The starting design was a 66-residue helical minibinder set against Tae4, an amidase effector of the bacterial type VI secretion system. No assay was carried out, so every structure and every effect on binding described here is a model's prediction.

Target sequence: MKPSFFTLKKKHYSSVQIDGDVLYSEVGYNYEALQQQNAGYVNTCATRMSLALIKSGVSFNGRLTIKSGDWKGKKIETGAKLLADQLSRADVFGRPVIWCDSEKFKTDTSNKRGVVFFWKITGYGGGHIDLIEPSTTGAICHSHCYFSCKEIWFWELN

Starting binder: SERVRERIKEFVIERAHYPDTVYFLFLQILEKRGIPKGSPEGERIREEVRRMTREELIRAIREVMS

The binder's first helix lay along the target's Gln36 to Asn43, with Phe11 covering Ala39, Gly40, Val42 and Asn43. On its second helix, Tyr18 and Pro19 met the target's Tyr146, Asp20 hydrogen-bonded to Thr44, and Tyr23 to Asp21. The binder's Lys37 and Arg46 formed salt bridges with the target's Asp21 and Asp19, respectively. Each trial mutated the best binder so far, called the template.

## Trial 1: Arg46Pro

The Arg46Pro form of the binder was predicted to grip the target less tightly, and the template was kept. Arg46, in the third helix, had paired with the target's Asp19. The variant could not be placed reliably, but proline lacks both the charge for that salt bridge and the backbone NH that sustains a helix, so either loss may have mattered.

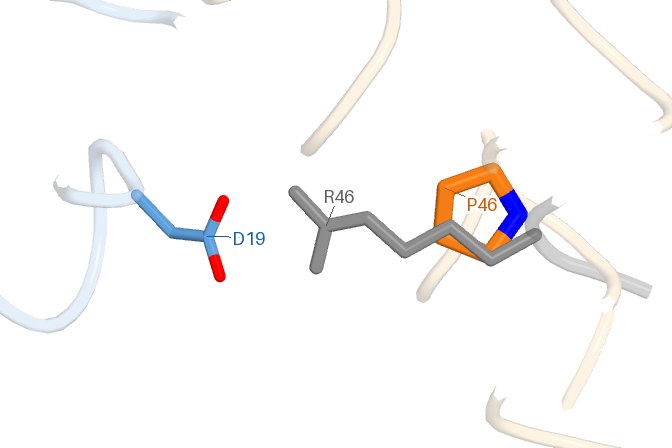
Arg46Pro laid onto the earlier pose near the target's Asp19, with the old side chain gray, the new one orange and target residues blue. These views use one predicted model apiece and draw its polar contacts as dashes; only those that persist from model to model count as bonds in the text.

## Trial 2: Ile8Leu + His17Val

Once Ile8Leu + His17Val was made, the binder was expected to hold the target more tightly, and it became the template. In the first helix, Ile8 had only grazed the target's Gln35 and Ala39, whereas leucine settled against them. In the following loop, His17 had brushed the target's Tyr146, and valine found no lasting partner. Leucine's closer fit was a plausible cause, although neither mutation was tried alone.

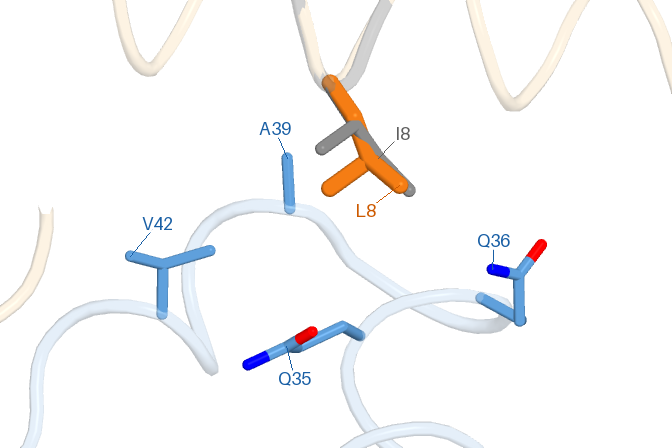
Ile8Leu beside the target's Gln35, Gln36, Ala39 and Val42.

## Trial 3: Glu14Asn + Asp20Gln

The modelled interaction of the Glu14Asn + Asp20Gln variant lost much strength against the template, which stayed. Glu14 had scarcely reached the target's Gly123 and Tyr124. Asp20, however, had nestled against the target's Val42, Asn43 and Thr44, hydrogen-bonding to the backbone and side chain of Thr44. No trustworthy complex emerged, but a longer, uncharged glutamine probably suited that site poorly.

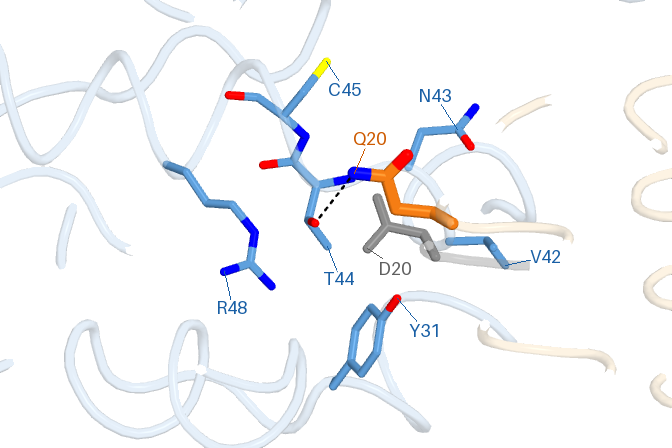
Asp20Gln among the target's Tyr31, Val42, Asn43, Thr44 and Arg48.

## Trial 4: Phe11Ile + Arg46Gln

The Phe11Ile + Arg46Gln form was predicted to bind far more weakly and was dropped. Its position on the target was uncertain. Isoleucine offers less surface than the phenylalanine ring that had covered the target's Ala39, Gly40, Val42 and Asn43, and glutamine cannot form a salt bridge with the target's Asp19. Either could have been responsible.

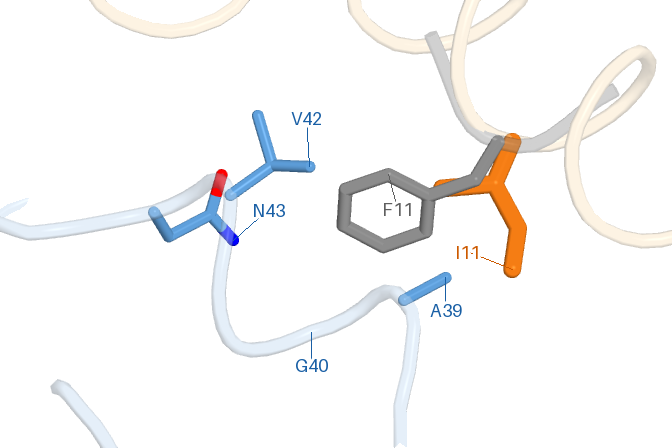
Phe11Ile laid onto the earlier pose by the target's Ala39, Gly40, Val42 and Asn43.

## Trial 5: Arg15Glu + Thr53Ser

With Arg15Glu + Thr53Ser in place, the binder was expected to grip more tightly, and both mutations were carried forward. Arg15, in the first helix, had leaned on the target's Tyr124. Glutamate made no persistent contact, nor did either residue at loop position 53.

The binder instead repositioned itself. Its Arg7 and Tyr23 gained hydrogen bonds to the target's Gln35 and Glu32, and its Pro19 met Ser15, while its first helix lost contact with Gln36 and Ala39. The benefit may have come from this new seating.

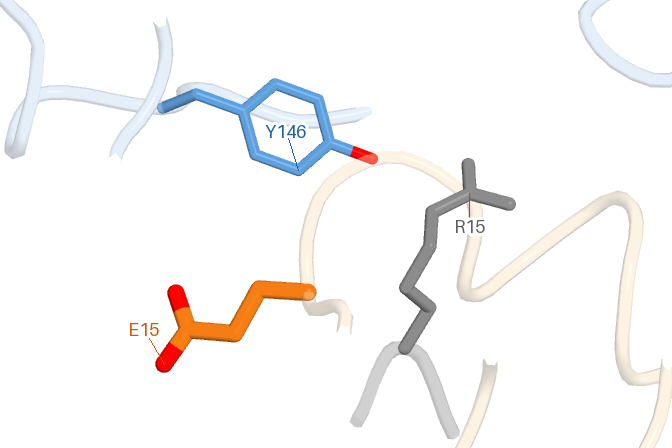
Arg15Glu near the target's Tyr146, with the old binder laid onto the new pose.

## Trial 6: Leu27Arg + Glu31Arg

The interaction made by the Leu27Arg + Glu31Arg variant gained predicted strength, making it the template. Both positions lay in the second helix. Leu27 had rested on the target's Glu32, and its replacement had no regular partner yet. Glu31 had been idle, but Arg31 formed a salt bridge with that same Glu32. Positive charge plausibly suited this acidic region.

The binder also moved again, restoring first-helix contacts with the target's Gln36 and Ala39 and surrendering the hydrogen bonds gained in trial 5.

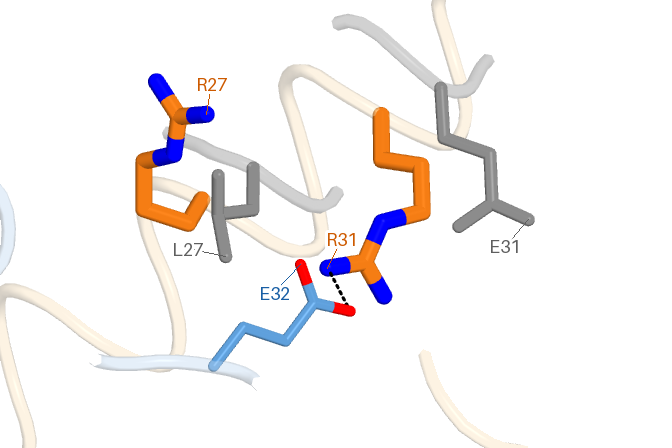
Leu27Arg and Glu31Arg beside the target's Glu32.

## Trial 7: Thr21Val

The Thr21Val form was computed to grip far less tightly and was set aside. Neither residue at this second-helix position kept contact with the target, so direct contacts did not explain the loss. The binder shifted, its Asp20 gaining a salt bridge to the target's Arg48 while its Val4 and Leu8 left Gln35, Gln36 and Ala39. Valine resembles threonine in shape but lacks the hydroxyl, which may have helped organize the binder itself.

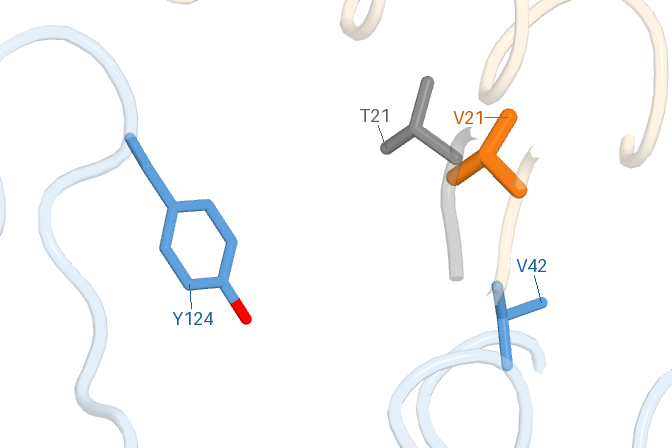
Thr21Val with the target's Val42 and Tyr124.

## Trial 8: Asp20Met + Arg31Asn

Once Asp20Met + Arg31Asn was introduced, predicted binding became much looser, and the template stood. No dependable arrangement was found. Methionine could hardly reproduce aspartate's hydrogen bonds to the target's Thr44, and asparagine lacked the charge that had paired with the target's Glu32. The costs could not be separated.

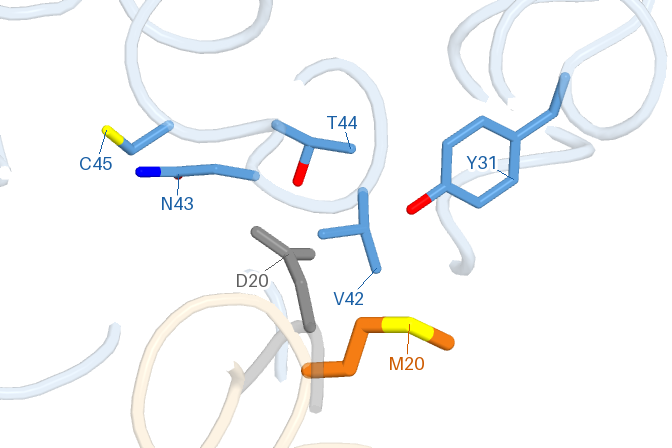
Asp20Met among the target's Tyr31, Val42, Asn43, Thr44 and Cys45.

## Trial 9: Asp20Val + Arg50Asn

The Asp20Val + Arg50Asn interaction was modelled as much weaker than the template's and was not retained. The complex was again poorly defined. Arg50, in the third helix, had only skimmed the target's Val16. Suspicion therefore fell mainly on valine, whose nonpolar side chain could not accept hydrogen bonds from the target's Thr44.

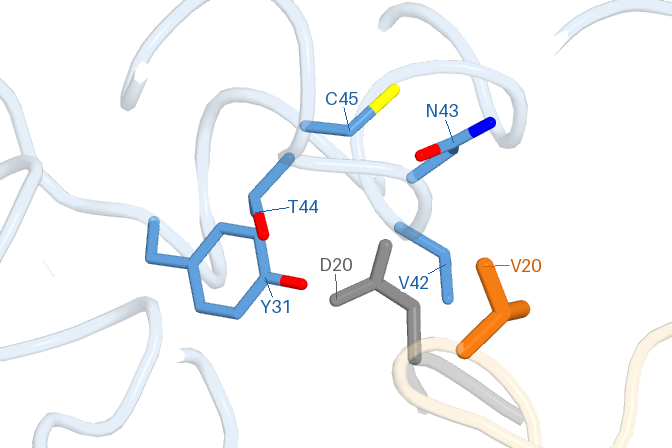
Asp20Val with the target's Tyr31, Val42, Asn43, Thr44 and Cys45.

## Trial 10: Leu8Ile + Ala16Gly

The Leu8Ile + Ala16Gly form was predicted to hold far less tightly, leaving the template unchanged. Leu8 had lain against the target's Gln35 and Ala39, while Ala16, in the loop, had lightly touched Val42, Asn43 and Tyr124. Isoleucine may have fitted less well and glycine may have loosened the loop, but without a credible placement the size of the loss remained unexplained.

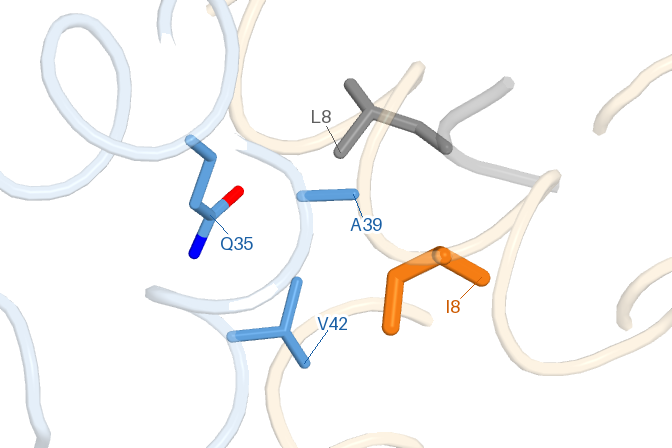
Leu8Ile laid onto the earlier pose by the target's Gln35, Ala39 and Val42.

## Trial 11: Pro19Asp

Once Pro19Asp was made, the binder was expected to grip more tightly, and it replaced the template. Near the start of the second helix, proline had simply rested against the target's Ser15 and His144. Aspartate kept those contacts, hydrogen-bonded to both residues, and added a backbone hydrogen bond to the target's Tyr146. This lone mutation could take the credit, probably because it gave polar neighbors a polar partner.

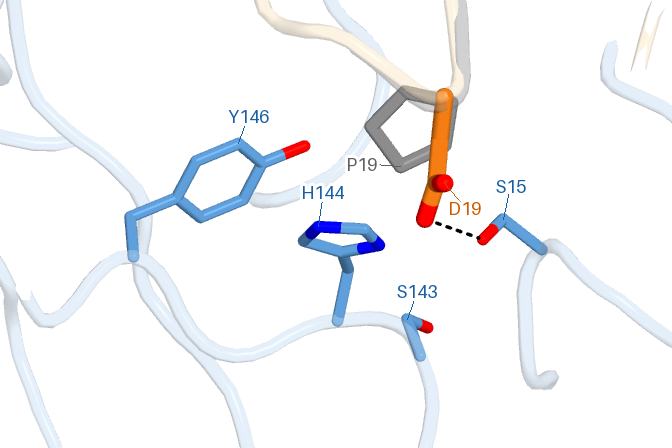
Pro19Asp among the target's Ser15, Ser143, His144 and Tyr146.

## Trial 12: Tyr18Phe + Arg46Lys

The interaction of the Tyr18Phe + Arg46Lys variant lost predicted strength, and neither mutation was kept. Phenylalanine preserved Tyr18's contacts with the target's His144 and Tyr146 but not with Tyr124. Lysine maintained the salt bridge to the target's Asp19. Elsewhere, the binder's Asp19 lost its hydrogen bonds to the target's His144 and Tyr146, and its Arg50 lost one to the backbone of Val16. These conservative substitutions apparently disturbed the surrounding network.

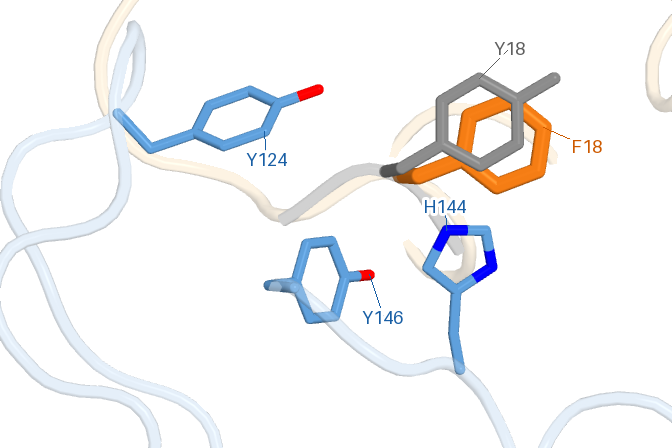
Tyr18Phe beside the target's Tyr124, His144 and Tyr146.

## Trial 13: Glu15Val

The Glu15Val form was computed to bind less tightly, so glutamate stayed. By this stage Glu15 made a backbone hydrogen bond to the target's Asn43. Valine exchanged it for contact with the target's Tyr124, which Arg15 had also touched. Leaning on that ring from this position seemed less useful than keeping the backbone near Asn43.

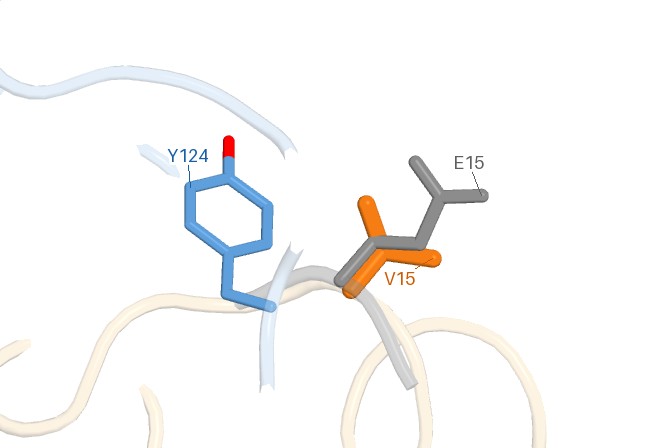
Glu15Val next to the target's Tyr124.

## Trial 14: Phe11Arg + Lys37Tyr

With Phe11Arg + Lys37Tyr, the binder was expected to grip far more loosely, and the template remained. The variant had no convincing position on the target. Arginine brought charge to the largely nonpolar patch of the target's Ala39, Gly40 and Val42. Tyrosine removed the charge with which the loop residue Lys37 had bridged the target's Asp19 and Asp21. Both were plausible mismatches.

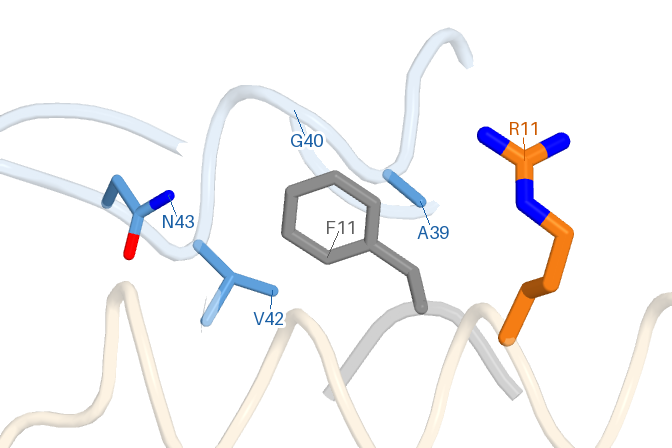
Phe11Arg laid onto the earlier pose by the target's Ala39, Gly40, Val42 and Asn43.

## Trial 15: Leu8Val + Val17Ile

The modelled interaction of the Leu8Val + Val17Ile variant gained strength, and this became the template. The smaller Val8 only grazed the target's Gln35, Ala39 and Val42. Val17 had by now settled against the target's Tyr124 and Tyr146, with a backbone hydrogen bond to Asn43. Isoleucine kept that bond and the Tyr146 contact, and exchanged Tyr124 for Cys45 and His128. Its extra carbon likely filled this recess better, though the mutations were not separated.

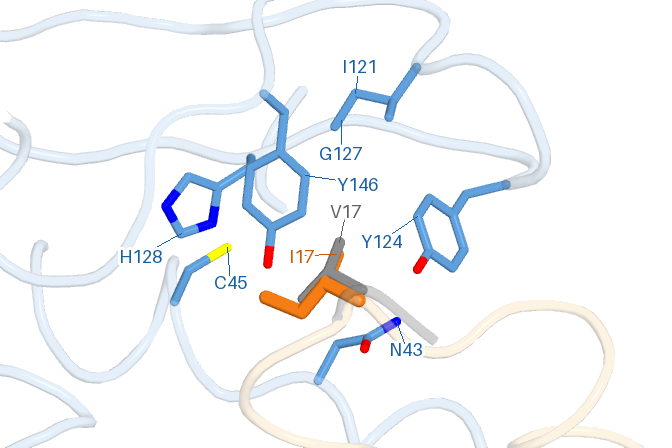
Val17Ile among the target's Asn43, Cys45, Tyr124, His128 and Tyr146.

## Trial 16: Lys37Glu + Arg46Thr

The Lys37Glu + Arg46Thr form was predicted to grip much less tightly and was discarded. It could not be positioned with any certainty. Lys37 had paired with the target's Asp19 and Asp21, and Arg46 with that same Asp19. Removing both positive charges and adding a negative one probably turned attraction into repulsion.

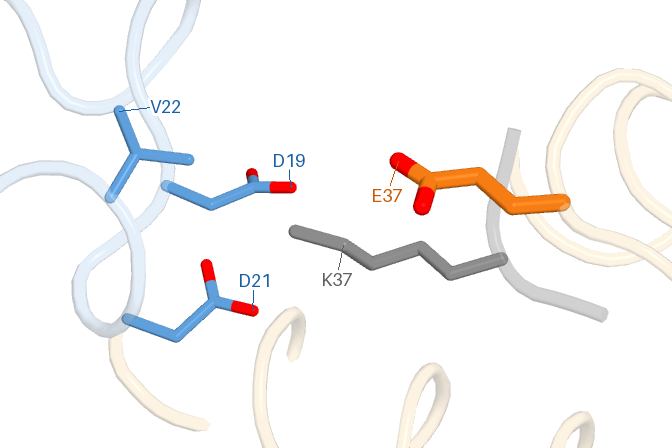
Lys37Glu laid onto the earlier pose by the target's Asp19, Asp21 and Val22.

## Trial 17: Glu15Asn + Ala16Gly

Once Glu15Asn + Ala16Gly was made, the binder was expected to grip about as tightly as the template, which was retained. Asparagine kept the backbone hydrogen bond to the target's Asn43, suggesting that glutamate's charge was dispensable. Glycine still brushed the target's Asn43 and Tyr124 but no longer Val42, and the binder's Asp19 lost its hydrogen bond to the target's Ser15. Unlike in trial 10, glycine was tolerated in this setting.

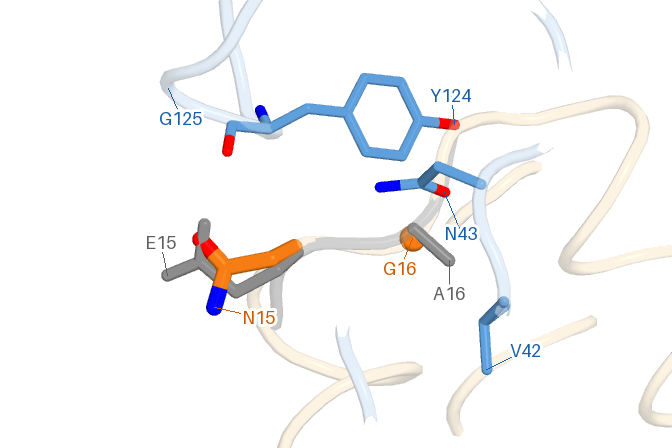
Glu15Asn and Ala16Gly near the target's Val42, Asn43, Tyr124 and Gly125.

## Trial 18: Glu14Phe + Arg27Leu

The Glu14Phe + Arg27Leu interaction lost much of its predicted strength and was passed over. No reliable complex was obtained. Glu14 had only fringed the target's Gly123 and Tyr124, where a bulky ring may have fitted badly. Arg27 had by now acquired a salt bridge to the target's Asp21, which leucine could not supply. Leucine had served in earlier templates, so its cost here was uncertain.

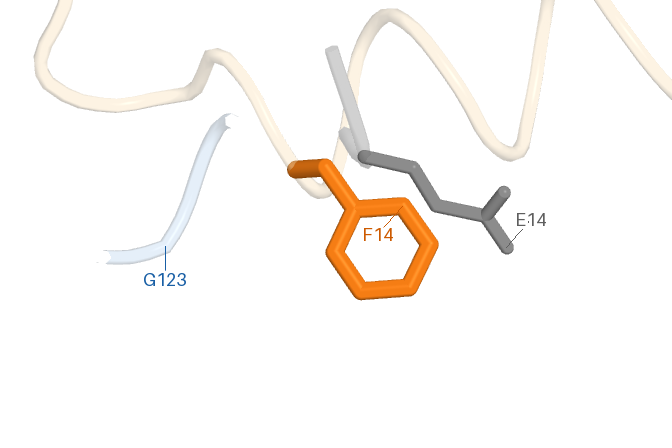
Glu14Phe beside the target's Gly123.

## Trial 19: Val4Ser + Asp20Gln

The Val4Ser + Asp20Gln form was computed to grip far less tightly, and the template was kept. Serine preserved valine's contact with the target's Gln36. Glutamine hydrogen-bonded to the target's Tyr31 and Thr44 and still touched Val42, but lost aspartate's bond to the Thr44 backbone and its close fit against Asn43 and Thr44. The binder's Ile17 also left the target's Cys45, and its Asp19 lost the bond to His144. The longer side chain probably unsettled the center of the interface.

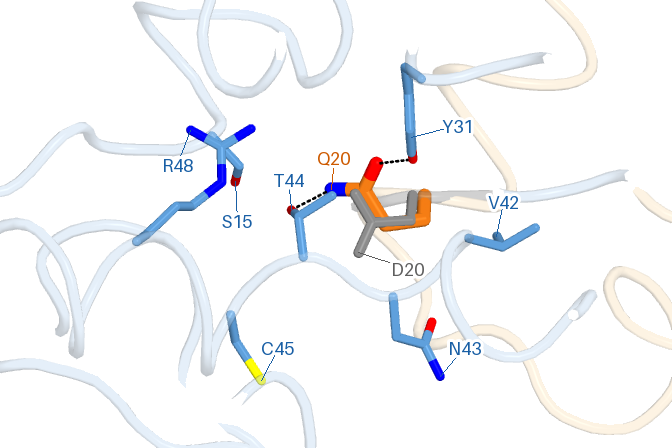
Asp20Gln among the target's Tyr31, Val42, Asn43, Thr44 and Cys45.

## The resulting design

The best design was that of trial 15, predicted to bind far better than the start and with a confidently modelled interface. Relative to the start, it carried Ile8Val + Arg15Glu + His17Ile + Pro19Asp + Leu27Arg + Glu31Arg + Thr53Ser.

Final binder: SERVRERVKEFVIEEAIYDDTVYFLFRQILRKRGIPKGSPEGERIREEVRRMSREELIRAIREVMS

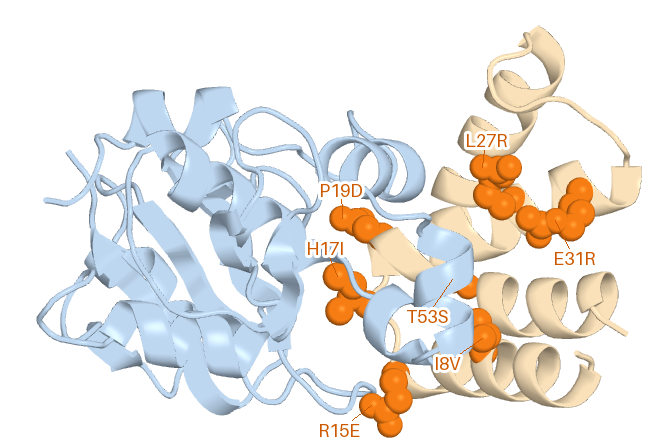
The whole final complex, with the target pale blue, the binder pale orange and side chains that differ from the start as orange spheres.

## What the target favored

The predictions favored an interface centered on binder positions 17 to 20. Isoleucine at 17 reached the target's Cys45 and His128, and tyrosine at 18 lay against His144 and Tyr146. Aspartate at 19 bonded to the target's Ser15 and His144, and aspartate at 20 to Thr44. Every variant that replaced Asp20 fared far worse, although each carried a second mutation.

On one flank, the predictions favored phenylalanine at 11 over the target's Ala39, Gly40 and Val42, and a polar residue at 15, glutamate or asparagine, with a backbone bond to Asn43. On the other, they favored positive charge, with the binder's Arg27, Arg31, Lys37 and Arg46 facing the target's Asp19, Asp21 and Glu32.

The changes to avoid, by these predictions, were longer or nonpolar side chains at binder position 20, loss of the ring at 11, valine at 15, and neutral or acidic replacements for those basic residues. Threonine was also favored over valine at binder position 21, even though it made no lasting contact with the target.